Client: The target is a type II toxin-antitoxin system VapC family toxin from an unclassified Brachybacterium.

Target sequence: MMDLLLDTHVIFWMMASPDELSPSTRSVLEDPSSSLWASSASAFEVSQKVRLGKWPQAAPLAWAWTERLHDYGIEDVPLTAQDMAAAGSMNWHHRDPFDRMLCAQAARRGLTLVSADEVFQEVPGLRCMTP

Starting binder: SASADVDPATRRRQSEALRRLASMLYDAIRNGTGSAETILSLFDAIDRTLAARLGDERLARKLERLRQAYLAGSIDADDVREFVDEVDEALRRN

Consultant: Every structure and outcome I describe is a prediction, with no binding measurement behind it.

Client: What does R13K do to the binder?

Consultant: Predicted affinity rises sharply. In the binder's first helix, arginine rests against target M1, whereas lysine hydrogen-bonds to target S35. The shorter side chain may place its positive charge better for that polar partner. This variant becomes the parent sequence.

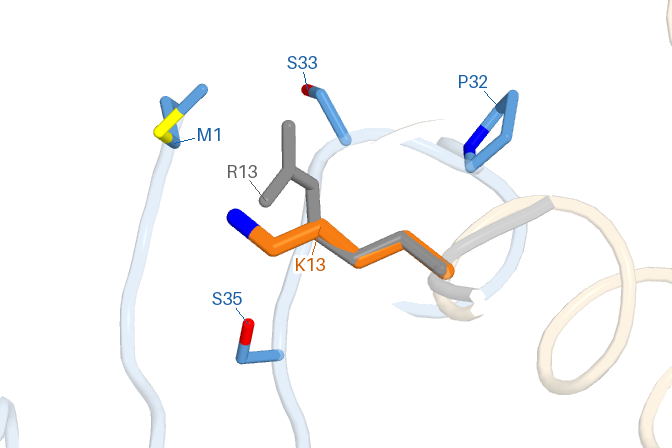
R13K with target M1, P32, S33 and S35; close-ups show the old side chain in gray, the new in orange and target residues in blue. Each close-up shows one of several predicted models, with close polar atoms joined by dashes; a bond that most other predictions lack is treated as absent in the text.

Client: What about M24Y with G34S?

Consultant: The pair is predicted to be severely damaging, and no reliable complex emerges. In the parent sequence, M24 nestles against target M14 and Y72, while loop residue G34 grazes target P18 and D19. Tyrosine may fit worse than flexible methionine, or the loop may need glycine. Neither mutation is kept.

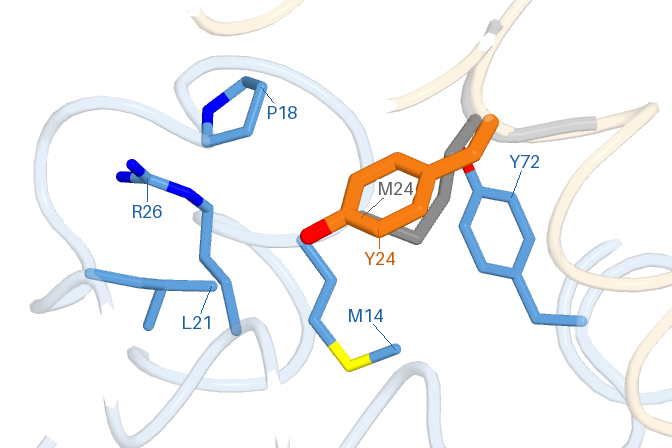
M24Y near target M14, P18 and Y72.

Client: And T38W with T49F, in the second helix?

Consultant: Predicted affinity falls steeply, so both are dropped. Binder T38 touches target P18 and hydrogen-bonds to target D19, while binder T49 only brushes target P32. The aromatic replacements cannot be placed with confidence. Losing the hydroxyl at 38 is a plausible cause, but either ring could crowd the interface.

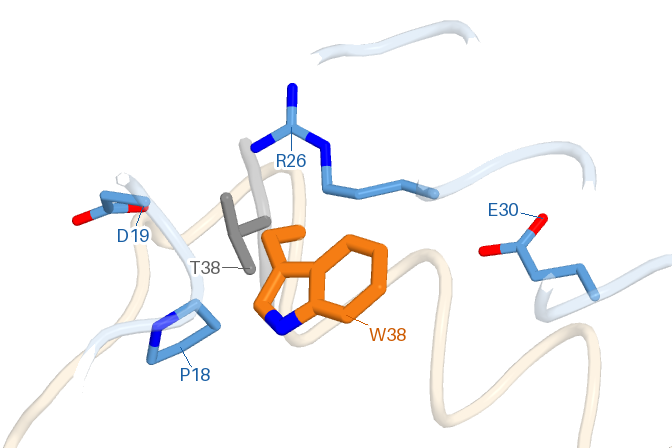
T38W among target P18, D19, R26 and E30.

Client: How do S35K and T38D fare?

Consultant: They are predicted to be damaging. Binder S35 and T38 both hydrogen-bond to target D19. Lysine hardly reaches it, and aspartate puts a like charge beside it. A salt bridge from that aspartate to target R26 and a new bond from binder R19 to the target's H70 backbone apparently fail to compensate. The parent sequence stands.

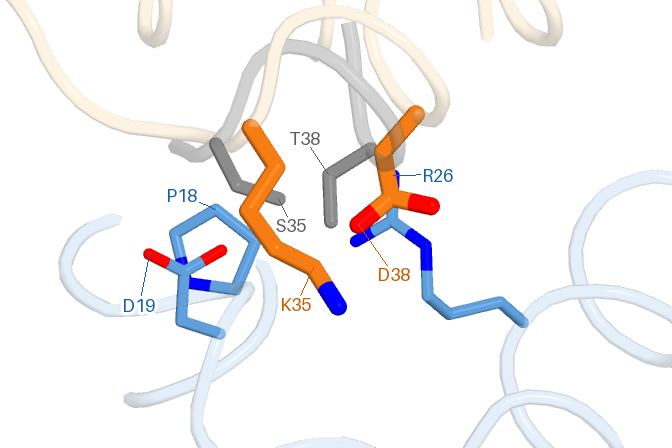
S35K and T38D beside target P18, D19 and R26.

Client: What happens with N31M and S35R?

Consultant: Both are predicted to be tolerated, without real gain, and are not carried forward. Binder N31 skims target M15, whereas methionine lies against target A16. Arginine keeps the backbone hydrogen bond to target D19 and replaces serine's side-chain bond with a salt bridge, perhaps an even trade. Binder R30 also loses its like-charge contact with target R68.

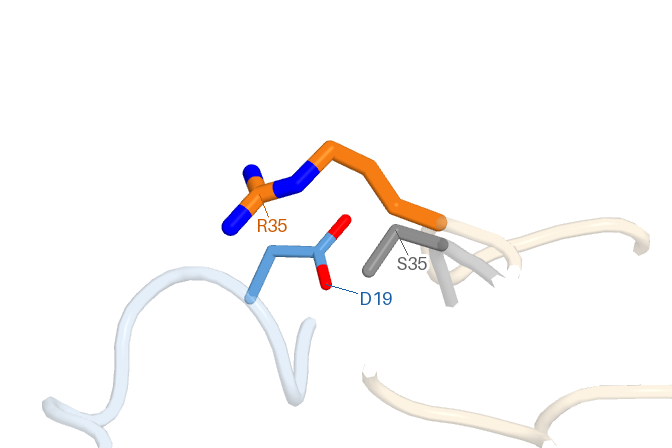
S35R beside target D19.

Client: What does A17E do?

Consultant: Predicted affinity falls a long way, and the mutation is discarded. Binder A17 sits against target P32, but glutamate yields no dependable binding mode. The spot is probably too tight, and nearby target E30 and D31 may repel an acid.

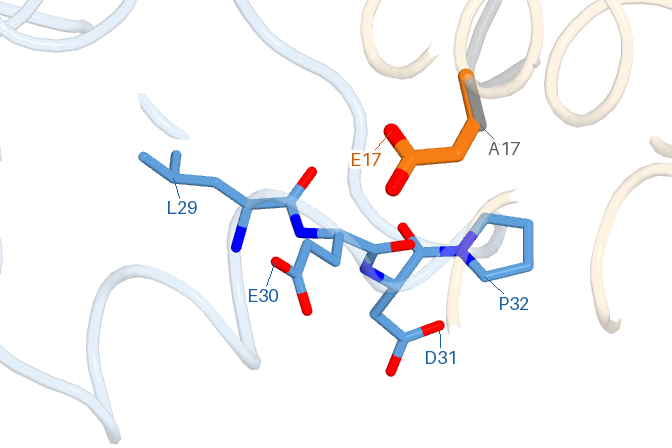
A17E overlaid on the parent's pose, with target L29, E30, D31 and P32.

Client: And D47E?

Consultant: Predicted affinity is essentially unchanged, and the parent sequence stays. Neither acid makes lasting contact with the target from this second-helix position. A backbone hydrogen bond appears between binder R20 and target D71, without evident benefit.

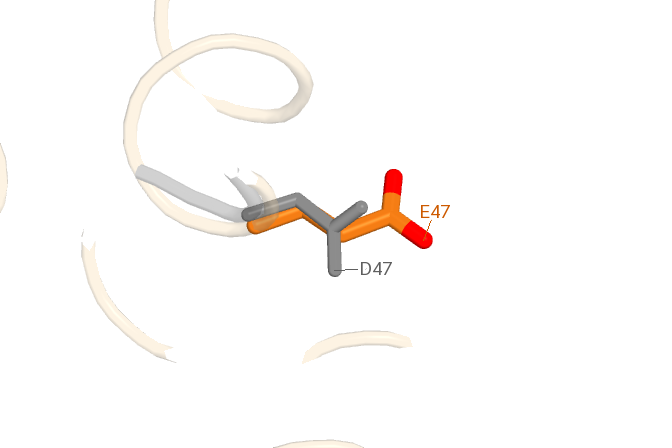
D47E, with no target residue close enough to show.

Client: Suppose M24Y is paired with G34L?

Consultant: That is predicted to be highly damaging, and is not kept. With the binder's placement uncertain, nothing can be said to replace methionine's contacts with target M14 and Y72. Both M24Y variants also remove the binder's loop glycine, so neither position can be singled out.

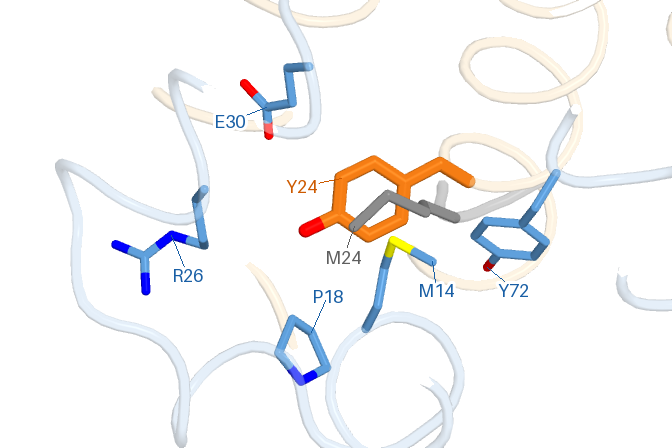
M24Y with target M14, P18, R26, E30 and Y72.

Client: What about M24A with S41F?

Consultant: Predicted affinity falls heavily, leaving no trustworthy complex, and the parent sequence remains. Alanine would remove most of the side chain that meets target M14 and Y72, while phenylalanine cannot make serine's hydrogen bond to target E30. Either loss could be responsible.

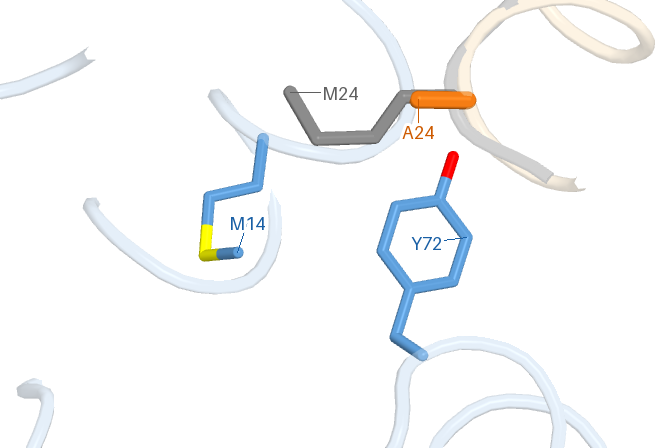
M24A beside target M14 and Y72.

Client: How about L21Q and T33V?

Consultant: The combination is predicted to be advantageous, and both join the parent sequence. Leucine merely leans on target E30, whereas glutamine hydrogen-bonds to its backbone. In the binder's loop, threonine scarcely meets target A16 and P18, while nonpolar valine settles against that proline's ring.

Binder R20 also gains a hydrogen bond to the target's G73 backbone, binder T38 gains one to target R26, and binder L42 now touches target E30. This suggests a snugger overall fit, though the credit cannot be divided between the mutations.

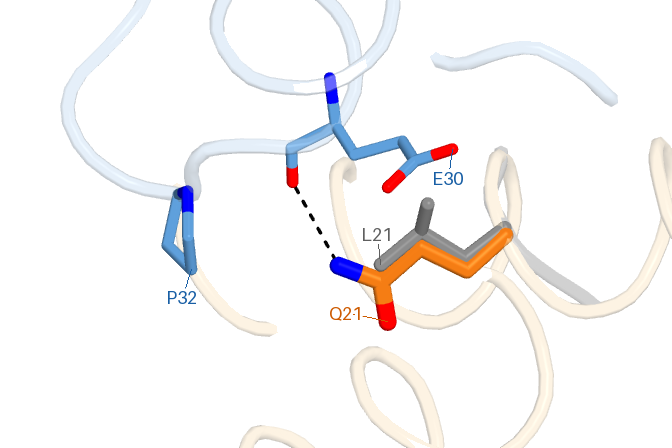
L21Q near target E30 and P32.

Client: What does A17E do in this background?

Consultant: Again it is predicted to be severely damaging and is left out. Alanine's contact with target P32 gives way to an unresolved complex, which supports the idea that glutamate itself is a poor fit here.

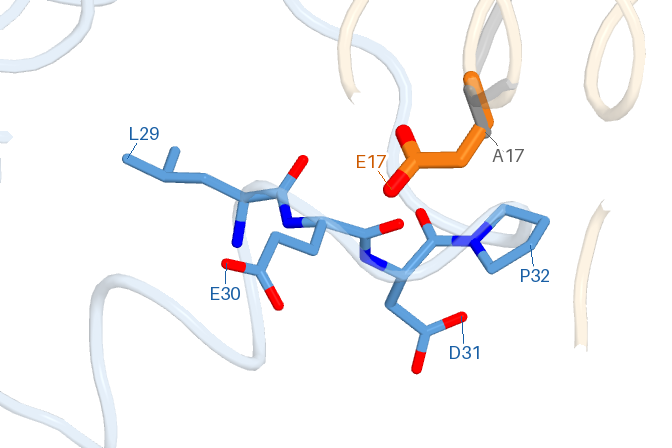
A17E superimposed on the updated parent's pose, near target L29, E30, D31 and P32.

Client: And K13E with A36R?

Consultant: Predicted affinity falls drastically, with no convincing bound arrangement, so neither is retained. Binder K13 hydrogen-bonds to target S35, while binder A36 has no stable partner. The charge reversal is the likelier culprit, since glutamate cannot donate that bond, but arginine may contribute.

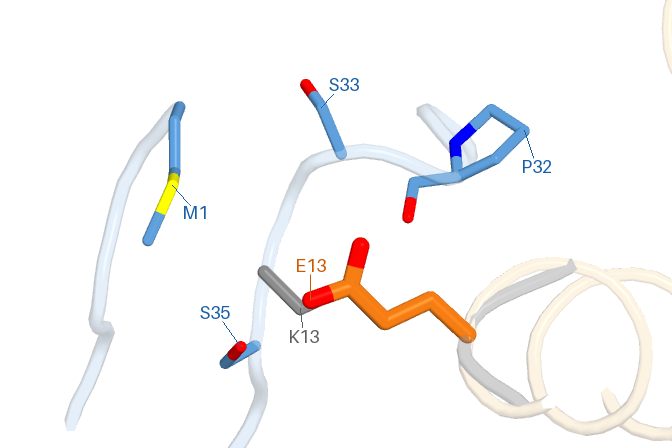
K13E overlaid on the parent's pose, with target M1, P32, S33 and S35.

Client: What follows from R20I with T38D?

Consultant: This variant is predicted to be very damaging and is set aside. Binder R20 lies against target M14, L36 and Y72 and hydrogen-bonds to the target backbone at L29, Y72 and G73. Binder T38 bonds to target D19 and R26. The new contacts are uncertain, but isoleucine lacks arginine's reach and donors, and aspartate may again repel target D19.

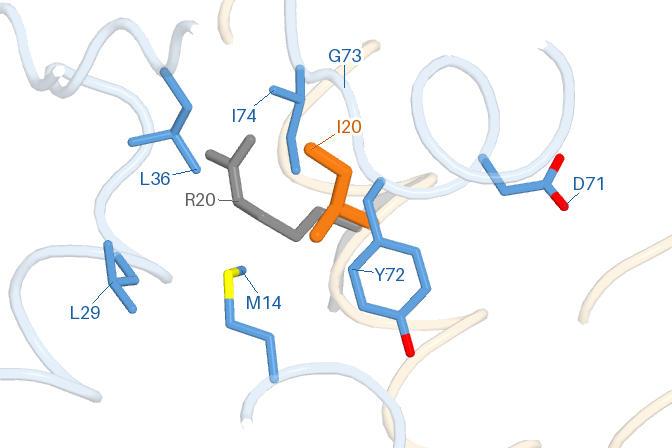
R20I placed on the parent's pose, among target M14, L29, L36, Y72 and G73.

Client: What about A9E and E16K?

Consultant: Predicted affinity rises, and both enter the parent sequence. Binder E16 touches target G73 but sits near the like-charged target E75. Lysine keeps the first contact and turns the second into a salt bridge. That probably explains the gain, since binder position 9 has no steady partner before or after, although E16K is not tested alone. Binder R20 loses its bond to the target's G73 backbone.

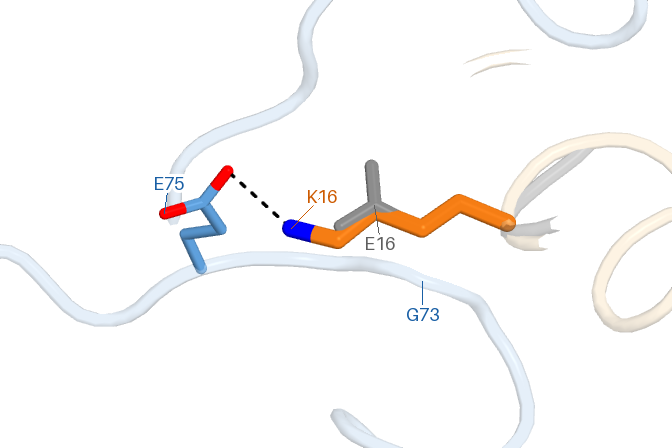
E16K beside target G73 and E75.

Client: How does A17V fare?

Consultant: Predicted affinity falls, so alanine stays. Valine meets target E30 instead of P32. Binder K13 and Q14 now touch target P32, and binder M24 touches target M14. However, binder R12 loses its salt bridge to target E75, and binder Q21 and T38 lose hydrogen bonds to target E30 and R26, respectively. Even modest extra bulk seems to shift the binder.

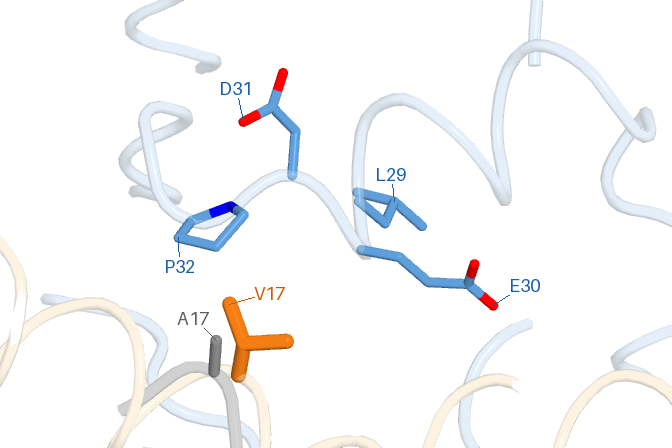
A17V among target L29, E30, D31 and P32.

Client: And A17L with R20K?

Consultant: Together they are predicted to be strongly damaging, giving no credible complex, and neither is adopted. Leucine may crowd target P32 where alanine fits. Lysine keeps arginine's charge but may fail to bridge the target backbone at L29 and Y72. Their effects cannot be separated.

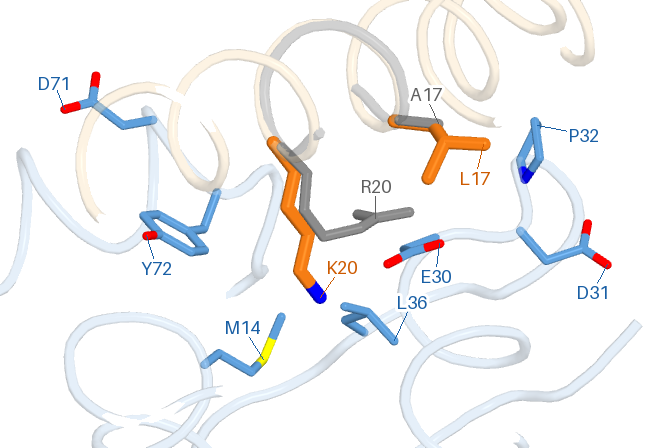
A17L and R20K overlaid on the parent's pose, near target M14, P32, L36 and Y72.

Client: What does D88V do?

Consultant: It is predicted to be tolerated, with no appreciable change, and is not carried forward. Neither aspartate nor valine engages the target consistently from the binder's fourth helix.

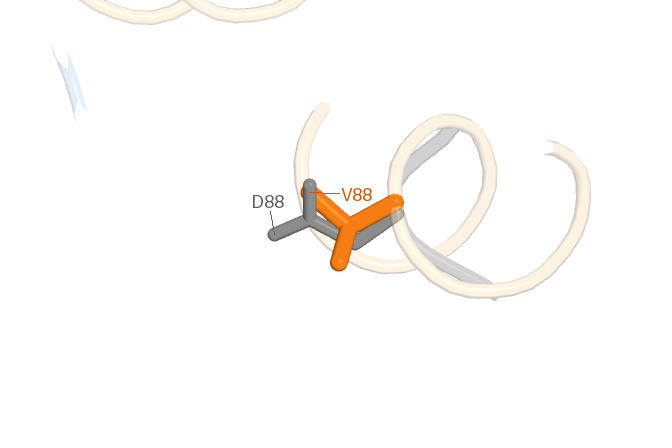
D88V, with no target residue within drawing range.

Client: Which design comes out best overall?

Consultant: The one carrying A9E, R13K, E16K, L21Q and T33V. Its predicted affinity is far above the starting binder's, and its interface is modelled with confidence.

Final binder: SASADVDPETRRKQSKALRRQASMLYDAIRNGVGSAETILSLFDAIDRTLAARLGDERLARKLERLRQAYLAGSIDADDVREFVDEVDEALRRN

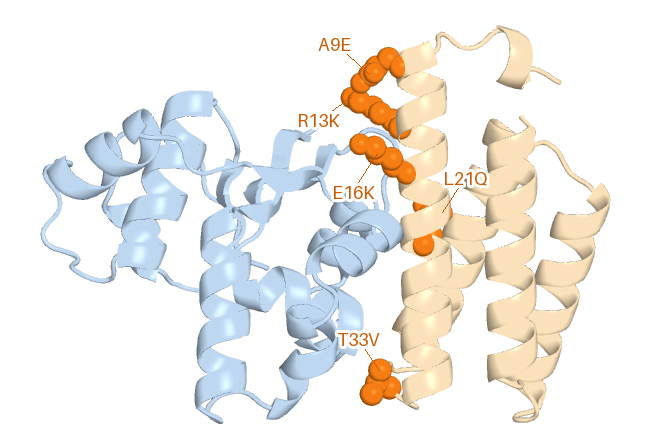
The final complex, with the target pale blue, the binder pale orange and side chains that differ from the start as orange spheres.

Client: What does this target want from a binder?

Consultant: The predictions favor positive side chains early in the first helix: binder R12 and K16 pair with target E75, and lysine outperforms arginine at 13. They favor a small alanine at 17 against target P32, arginine at 20 for both packing and backbone hydrogen bonds, and probably glutamine at 21 for the target's E30 backbone. Binder S23, M24 and D27 gather around target Y72, with D27 also pairing with target R68, though 23 and 27 are never varied.

Further along, the favored design places nonpolar V33 on target P18, offers the hydroxyls of S35 and T38 to target D19, and rests L42 and A45 against target E30. Arginine also appears acceptable at binder position 35.

The predictions argue most directly against bulk or acid at binder position 17. On the weaker evidence of paired mutations, they also discourage acids at 13 or 38, large aromatics on the second helix's contact face, and replacing binder R20, M24 or G34.